A helical minibinder on an OmpR/PhoB-type domain

The target is an OmpR/PhoB-type domain-containing protein from Burkholderiales, possibly one domain of a longer chain.

Target sequence: MRRSRPVSSATELGDLRFDRDTRRATVRGEPLELSPREWMLLELLLSQRDRVVTKDQIGEAWALDRTEAGAPSSIEVYIHRLRRKLEQSGLSIRTVRGLGYLLEAEA
Starting binder sequence: SASEHFAGMVREFLIDAREEGNDARYIRMLSTLLYKLERGLLTPRQARDLIKRYVREAEEEHRSNFRFLLSAIEEIMQ

Predicted structure:
Amino acid sequence: MRRSRPVSSATELGDLRFDRDTRRATVRGEPLELSPREWMLLELLLSQRDRVVTKDQIGEAWALDRTEAGAPSSIEVYIHRLRRKLEQSGLSIRTVRGLGYLLEAEA
Amino acid sequence: SASEHFAGMVREFLIDAREEGNDARYIRMLSTLLYKLERGLLTPRQARDLIKRYVREAEEEHRSNFRFLLSAIEEIMQ
């Protein structure tokens, strides 16, 4: 198992590289096109690695966005979209019934 | 409500499809489903059956979205 990197400008997990400073993400070196809410969702899941992220936590993170237009958006649809975008990354998002979502490396 | 939440999910896919310029057939599938849901024209069973048909009929690139919607409506029905 690879040692976790310290908090810095970039995080690497599986084939994903996630750079907060430039707001860029890549999978196997290819740019990952993320909407602002998808970015925030992935950032939250990465920061809580090894812990389940609840729907309430996701809602709170999105509520802090200064561009929140108030239009409700389905967390489930964003999870589905992010799953699709992570298909070649070696990562998966698992639904933990009754609790929330967990980002994990595939075996 | 659960049915309003579900219709909201269909609406999100329809908005994306229009913004991305997806094919007219896919847009018609989503808009037909949404129209019927918003007007209360489908029982949950009828909605599930329509979505099942869309999974079979949709182009490969859109099937995952209809499979997602199928799982969601089946959860509501439990």
């Amino acid at each position: 198992m690879r040692r976790s990197r310290p908090v810095s400008s970039a995080t690497e997990l599986g084939d994903l590289r996630f750079d907060r400073d430039t707001r860029r993400a890549t999978v196997r070196g290819e740019p990952l096109e993320l909407s602002p809410r998808e970015w925030m969702l992935l950032e939250l899941l990465l920061s809580q690695r090894d812990r389940v992220v609840t729907k309430d936590q996701i809602g709170e993170a999105w509520a802090l966005d200064r561009t929140e237009a108030g239009a409700p958006s389905s967390i489930e649809v964003y999870i589905h979209r992010l799953r699709r975008k992570l298909e070649q990354s070696g990562l998966s998002i698992r639904t933990v019934r009754g609790l929330g979502y967990l980002l994990e490396a595939e075996a | 409500s659960a049915s309003e939440h579900f219709a909201g999910m269909v609406r999100e896919f329809l908005i994306d499809a229009r913004e991305e310029g997806n094919d007219a057939r896919y847009i018609r599938m989503l808009s037909t489903l949404l129209y019927k849901l918003e007007r209360g024209l489908l029982t949950p069973r009828q909605a599930r059956d329509l979505i099942k048909r869309y999974v079979r009929e949709a182009e490969e690139e859109h099937r995952s979205n209809f499979r997602f919607l199928l799982s969601a409506i089946e959860e509501i029905m439990q």

The structures and binding effects described here are all computed estimates, and only experiments could confirm them.

1. The first candidate carried one swap, E75R, on the binder's helix 4, and it came out behind the starting design in the prediction. Glu75 had formed a salt bridge with the target's Arg97. Arg75 held no steady contact with the target, and the modelled pose shifted. The likely reason is charge: an arginine facing Arg97 offers repulsion where there had been attraction. On helix 1, the binder's Glu12 exchanged its hydrogen bond to the backbone of target Ser74 for one to Tyr78. The starting design remained the parent sequence.

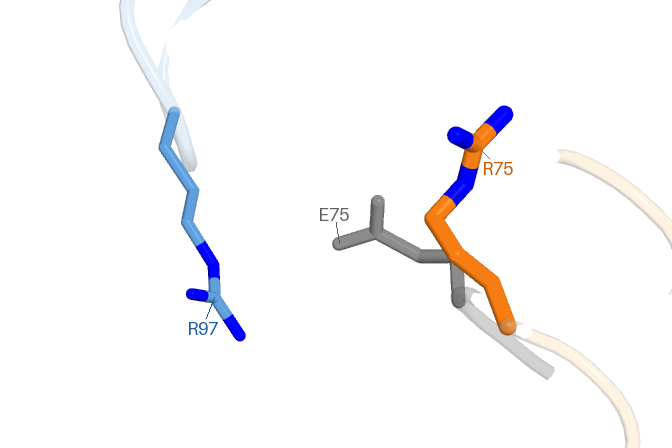
Close-up of E75R beside target Arg97, with the old side chain in gray, the new one in orange and the target in blue. Here and below, any dashes link polar atoms that lie close in one sampled model; some don't hold up in repeat predictions, and the text doesn't count them.

2. The next candidate tested D16P, in the binder's helix 1, and predicted affinity stayed about level with the parent sequence. Asp16 had made a salt bridge with the target's Arg81; Pro16, which has no charge to offer, only grazed that residue. Other contacts moved too. Met9 gained packing on Glu76, and the backbone of Glu12 formed a hydrogen bond to Arg81, while Glu12 lost its contacts with Ser74 and Glu75 lost its salt bridge with Arg97. Gains and losses may have offset each other. The swap was not carried forward.

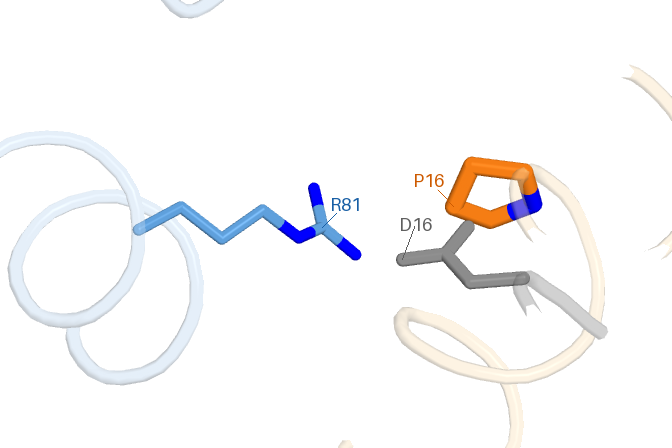
Close-up of D16P beside target Arg81.

3. Three swaps arrived together: E12Q and E20L on helix 1, and N65D on helix 4. The candidate came out ahead in the prediction and became the new parent sequence, with all three swaps carried forward. Gln12 gave up Glu12's hydrogen bond to the backbone of target Ser74, but kept packing on Ser74 and Val77 and added Tyr78. Position 20 had no steady contact with the target before or after. Asp65 kept the hydrogen bond to His80 that Asn65 had made. The unchanged His5 now packed on Pro72, Ser73 and Glu76, which may have helped, but the gain cannot be assigned to any one swap.

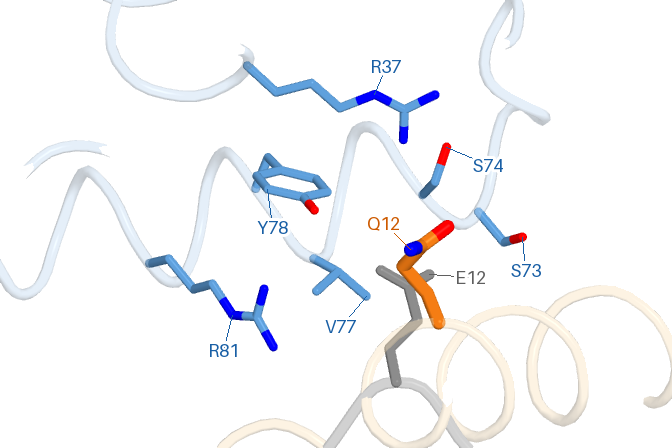
Close-up of E12Q near target residues including Ser74, Val77 and Tyr78.

4. H5F and D16N on helix 1 were combined with S64K on helix 4, and predicted affinity fell a long way. In the parent sequence, His5 packed on the target's Pro72, Ser73 and Glu76 and hydrogen-bonded to Glu76. Asp16 paired with Arg81 and hydrogen-bonded to Tyr78, and Ser64 contacted Arg84. The candidate's own placement on the target was too uncertain to read new contacts from. Loss of charge at position 16 and a lysine close to Arg84 could both have hurt, but the three effects cannot be separated. The parent sequence stood.

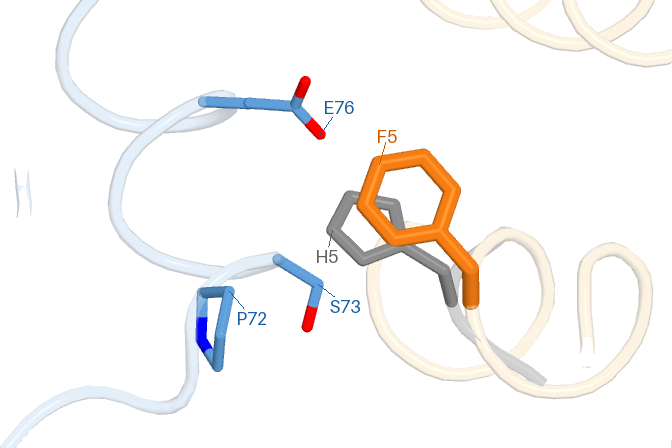
Close-up of H5F, laid onto the earlier pose, with target Pro72, Ser73 and Glu76.

5. The next candidate joined F13Y on helix 1 to F68Y and E75D on helix 4, and it came out far behind. Phe13 had packed on the target's Val77, His80 and Arg81, and Phe68 on Glu76 and His80, while Glu75 made only slight contact with Arg97. No reliable pose emerged for the changed binder. Both tyrosines add a polar hydroxyl to a ring that had been packing as a purely nonpolar surface, a plausible source of trouble, though this combination does not show which swap mattered. None was kept.

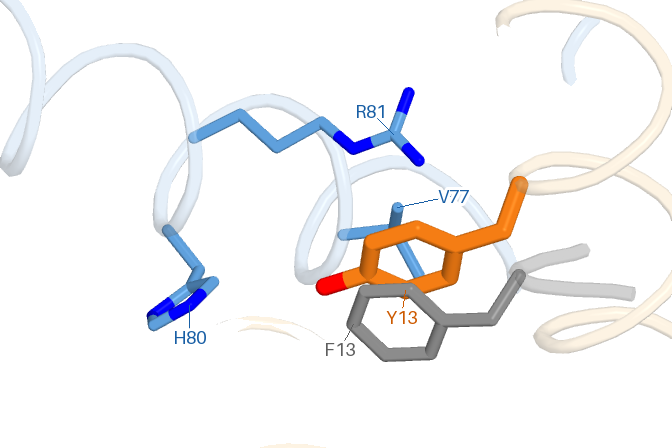
Close-up of F13Y with target Val77, His80 and Arg81.

6. H5N, a single swap near the start of helix 1, sent predicted affinity down sharply. His5 had packed on the target's Pro72, Ser73 and Glu76 and hydrogen-bonded to Glu76. Asn5 held none of these contacts steadily. Asparagine is polar but smaller than histidine and has no ring, so it probably could not replace the packing and the hydrogen bond together. Histidine stayed at position 5 in the parent sequence.

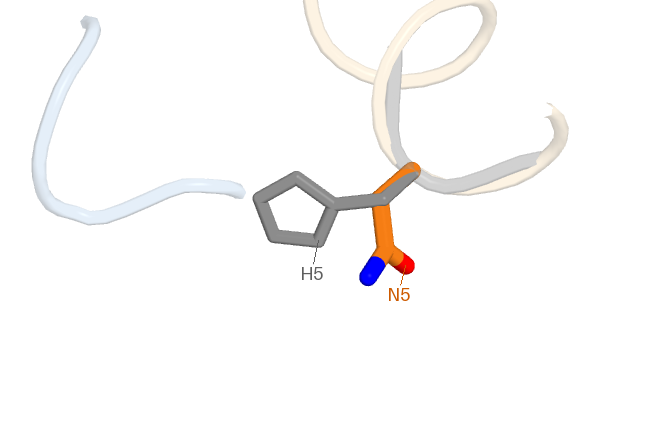
Close-up of H5N, the old binder laid onto the new pose, with no target residue drawn.

7. L20E, on helix 1, returned position 20 to the residue of the starting design. The candidate came out ahead, and Glu20 was carried forward into a new parent sequence. Leu20 had touched nothing steadily on the target, whereas Glu20 formed a salt bridge with Arg81. Opposite charges are the natural explanation for the gain. The backbone of Glu61 also picked up a hydrogen bond to Arg84, while Phe13 lost its packing on Arg81. The result also suggests that the earlier E20L was not what had helped the three-swap candidate, though the surroundings had changed since.

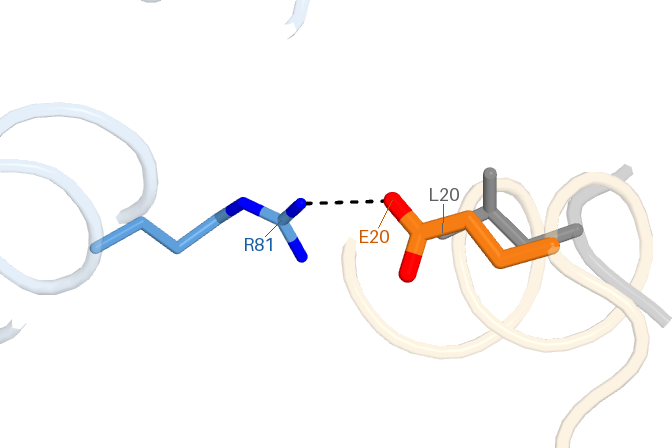
Close-up of L20E with target Arg81.

8. G8E, also on helix 1, left the candidate behind the parent sequence in the prediction. Neither Gly8 nor Glu8 did more than brush the target's Ser73, so the new side chain earned no contact of its own. The differences lay beside it: Met9 lost its packing on Ser73, and Gln12 lost its hydrogen bond to Ser74. A large charged side chain in place of glycine may have disturbed these neighbours. Gly8 was retained.

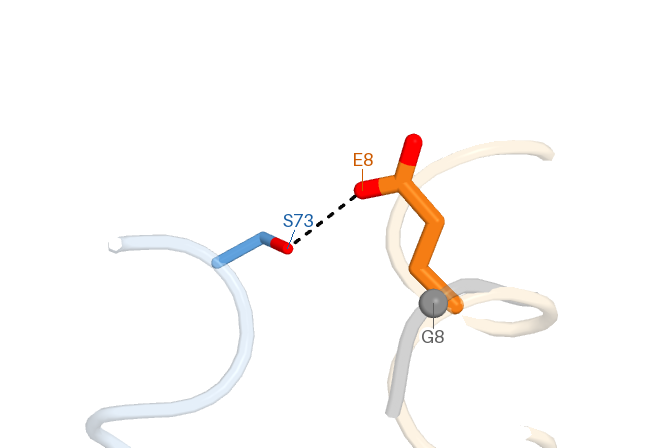
Close-up of G8E with target Ser73.

9. With Q12W, a much larger side chain entered the middle of helix 1, and predicted affinity fell. Gln12 had hydrogen-bonded to the target's Ser74 and packed on Ser74, Val77 and Tyr78. Trp12 reached further, packing on Arg37, Glu68, Ser73, Ser74, Val77 and Tyr78. Elsewhere, however, Glu20 lost its salt bridge with Arg81, Ser64 its packing on Arg84 and Phe68 its packing on Val77, even as Asp65 gained a salt bridge with Arg81. The bulk of tryptophan perhaps cost more in the surroundings than it gained locally. Gln12 remained.

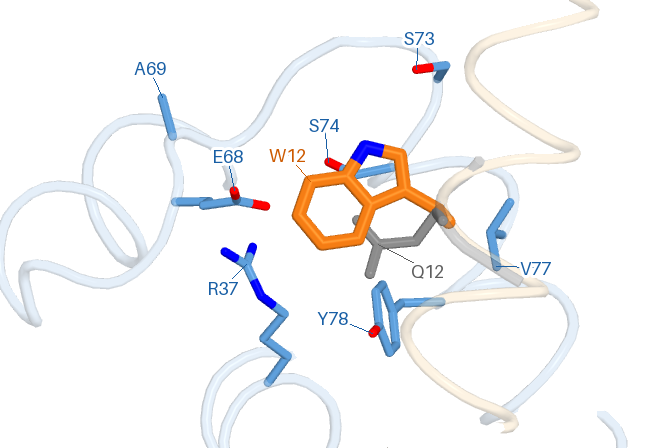
Close-up of Q12W with target residues including Arg37, Glu68, Ser74 and Tyr78.

10. F13L on helix 1 was tried with D65F and F68I on helix 4, and the candidate finished far behind. In the parent sequence, Phe13 packed on the target's Val77 and His80, Asp65 hydrogen-bonded to His80, and Phe68 packed on Glu76, Val77 and His80. The altered binder had no dependable modelled placement. Two aromatic rings and one hydrogen-bonding side chain disappeared at once, all from around His80, which may explain the size of the drop but not each swap's share. The parent sequence was unchanged.

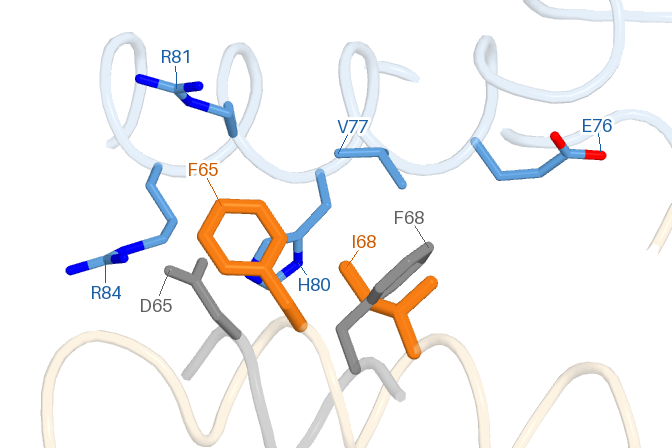
Close-up of D65F and F68I with target residues including Glu76, Val77 and His80.

11. F13H changed helix 1 at a single position, and predicted affinity dropped far below the parent sequence. Phe13 had packed on both Val77 and His80 of the target; His13 kept only Val77. The hydrogen bond from the backbone of Glu61 to Arg84 also went. Histidine is aromatic but more polar than phenylalanine, so it was probably a poorer partner for this nonpolar packing. Phe13 was kept.

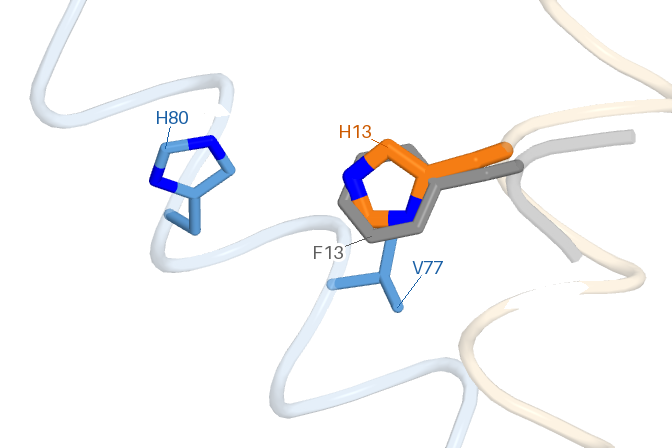
Close-up of F13H with target Val77 and His80.

12. D16I replaced an acidic residue on helix 1 with a nonpolar one, and the candidate came out ahead. Ile16 was carried forward in a new parent sequence. Asp16 had hydrogen-bonded to the target's Tyr78 and formed a salt bridge with Arg81. Ile16 packed on both residues instead, while Glu20 could still supply the negative charge for Arg81. Isoleucine's larger nonpolar surface probably suited Tyr78 better, which also fits the earlier parity of Pro16, a smaller residue that only grazed Arg81. Phe68 lost its packing on Val77.

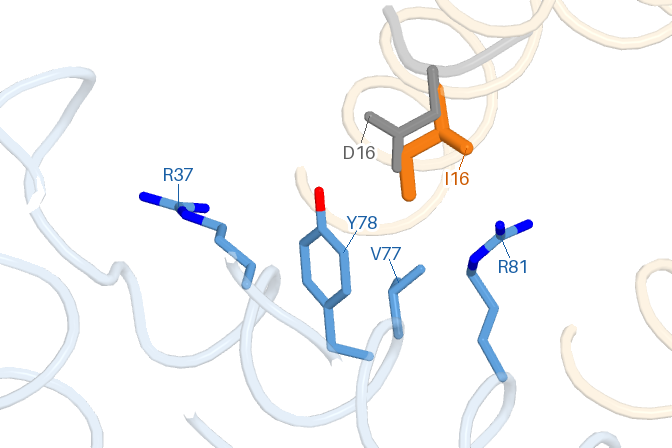
Close-up of D16I with target residues including Tyr78 and Arg81.

13. I16E and E20T on helix 1, together with F68A on helix 4, put the next candidate far behind. Ile16 had packed on the target's Tyr78 and Arg81, Glu20 had held its salt bridge with Arg81, and Phe68 had packed on Glu76 and His80. The changed binder could not be placed with confidence. Thr20 has no charge for Arg81 and Ala68 very little surface, so several losses may have added up; no single swap can be blamed. All three were dropped.

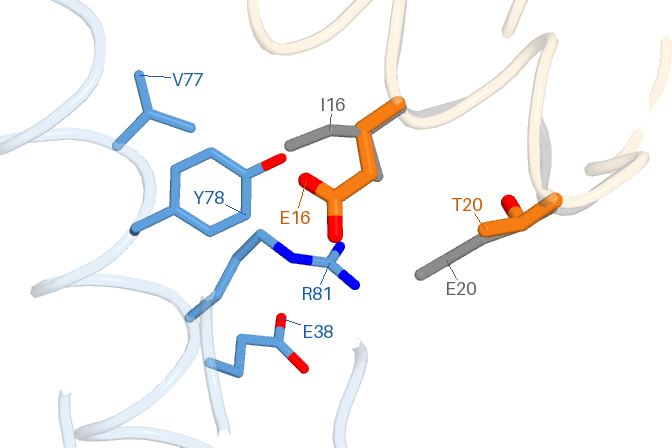
Close-up of I16E and E20T, laid onto the earlier pose, with target residues including Tyr78 and Arg81.

14. F13Y, tried earlier in company, was now made alone on helix 1, and again predicted affinity fell far below the parent sequence. Tyr13 still packed on the target's Val77 but lost His80, although Ser64 gained a hydrogen bond to His80. The added hydroxyl is the only chemical difference, so its polarity or its extra size is the probable cause. The single swap shows that F13Y was enough by itself to do serious harm in the prediction. Phe13 stayed.

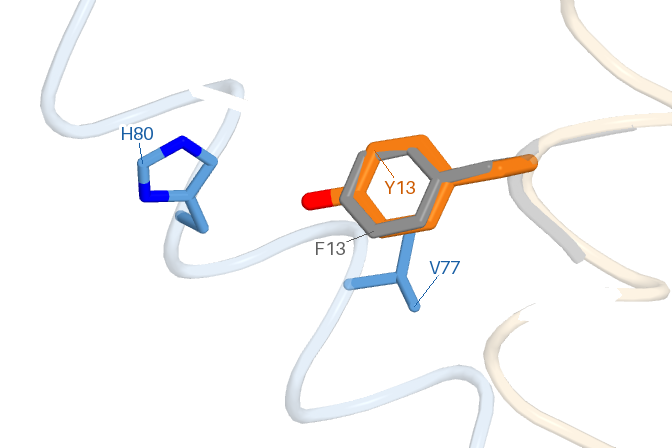
Close-up of F13Y alone, with target Val77 and His80.

15. F68L, on helix 4, made little difference: the candidate ranked about even with the parent sequence. Phe68 had packed on the target's Glu76 and His80, and Leu68 kept only His80. Both side chains are sizeable and nonpolar, which may be why the exchange was tolerated. Phe68 stayed in the parent sequence.

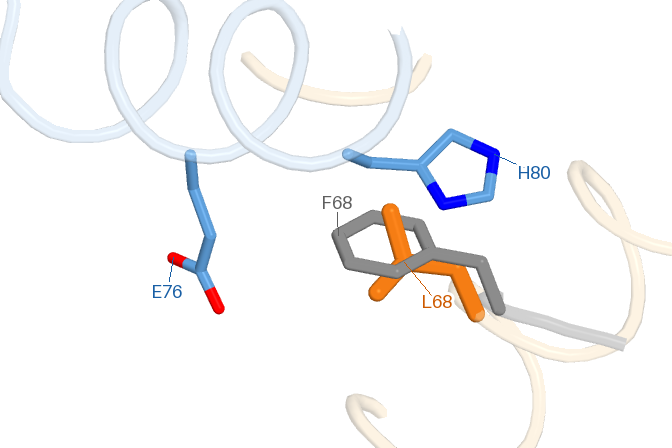
Close-up of F68L with target Glu76 and His80.

16. A7R and Q12E on helix 1 were combined with L41E in a loop, and the candidate came out behind. Positions 7 and 41 had no steady target contact before or after. Glu12 gained a salt bridge with Arg37 and a hydrogen bond to Tyr78, but lost Gln12's hydrogen bond to Ser74 and sat near Glu68, another negative charge. That repulsion may have offset the new pairing. His5 also lost its packing on Pro72 and Glu76. The swaps were not separated, and none was adopted.

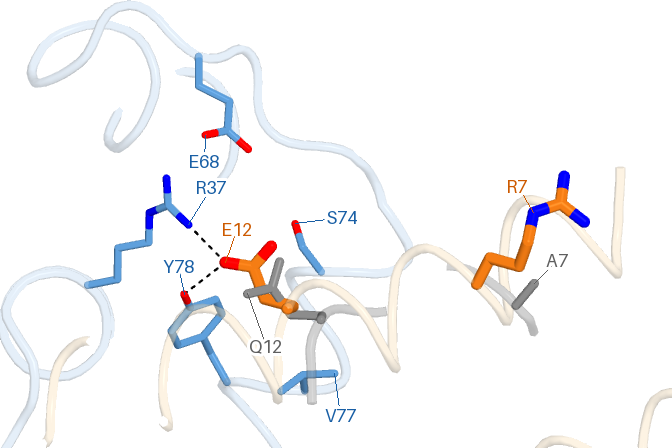
Close-up of Q12E and A7R with target residues including Arg37, Glu68 and Tyr78.

17. M9L, on helix 1, left predicted affinity essentially unchanged. Leu9 packed on the same target residues as Met9 had: Ser73, Glu76 and Val77. The one recorded loss was His5's packing on Glu76. Methionine and leucine are both nonpolar and similar in size, which fits the even result. Met9 was retained.

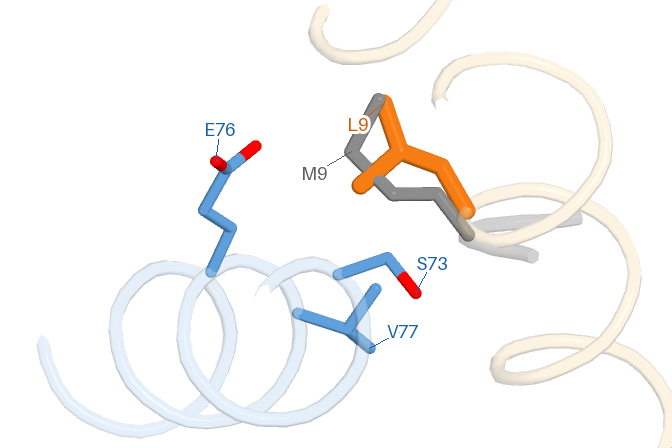
Close-up of M9L with target Ser73, Glu76 and Val77.

18. Q12H gave helix 1 a ring in place of Gln12's amide, and the candidate fell behind the parent sequence. His12 still packed on the target's Ser74 and Val77, but the hydrogen bond to Ser74 and the packing on Tyr78 were gone. Those two losses probably account for the lower ranking. Gln12 was kept.

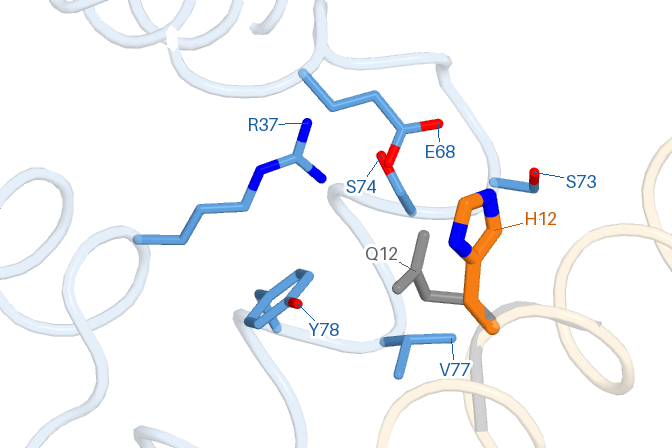
Close-up of Q12H with target residues including Ser74, Val77 and Tyr78.

The best design overall was therefore the parent sequence set by D16I. It differs from the starting design by E12Q, D16I and N65D, and was predicted to bind far better.

Final binder sequence: SASEHFAGMVRQFLIIAREEGNDARYIRMLSTLLYKLERGLLTPRQARDLIKRYVREAEEEHRSDFRFLLSAIEEIMQ

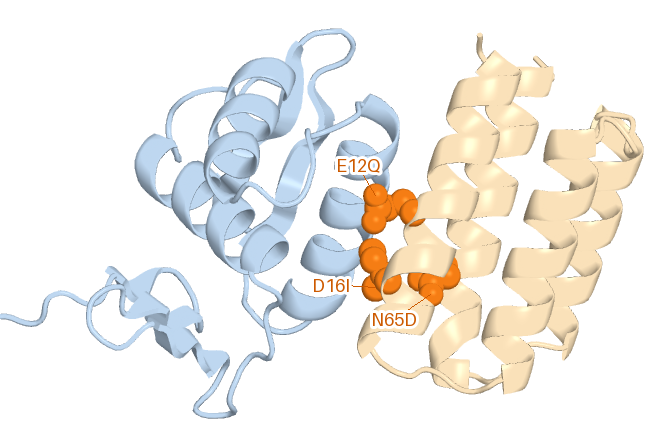
The whole final complex, target in pale blue and binder in pale orange, with the side chains that differ from the start shown as orange spheres.

What this target wants from a binder, as far as the predictions favor anything, is a nonpolar core ringed by well-matched polar contacts. Binder position 13 matters most clearly: phenylalanine packs on Val77 and His80, and tyrosine or histidine alone was heavily penalized. Position 68 also favors a sizeable nonpolar residue, with leucine about as good as phenylalanine; position 9 accepts methionine or leucine.

Around that core, position 5 favors histidine, which both packs and hydrogen-bonds at Glu76; asparagine was a poor substitute. Position 12 favors glutamine, touching Ser74, Val77 and Tyr78. Tryptophan and histidine each ranked lower there, and glutamate did so only alongside other swaps. Near Arg81, the favored pairing is a nonpolar isoleucine at position 16 and a negative glutamate at position 20. Asp65, bonded to His80, and Ser64, at Arg84, belong to the best design, but neither was tested alone.

The predictions advise against polar atoms on the ring at position 13, a positive charge facing Arg97, and a bulky charged residue at position 8. They also caution against counting contacts as gains in themselves: Trp12 touched more of the target and still ranked lower.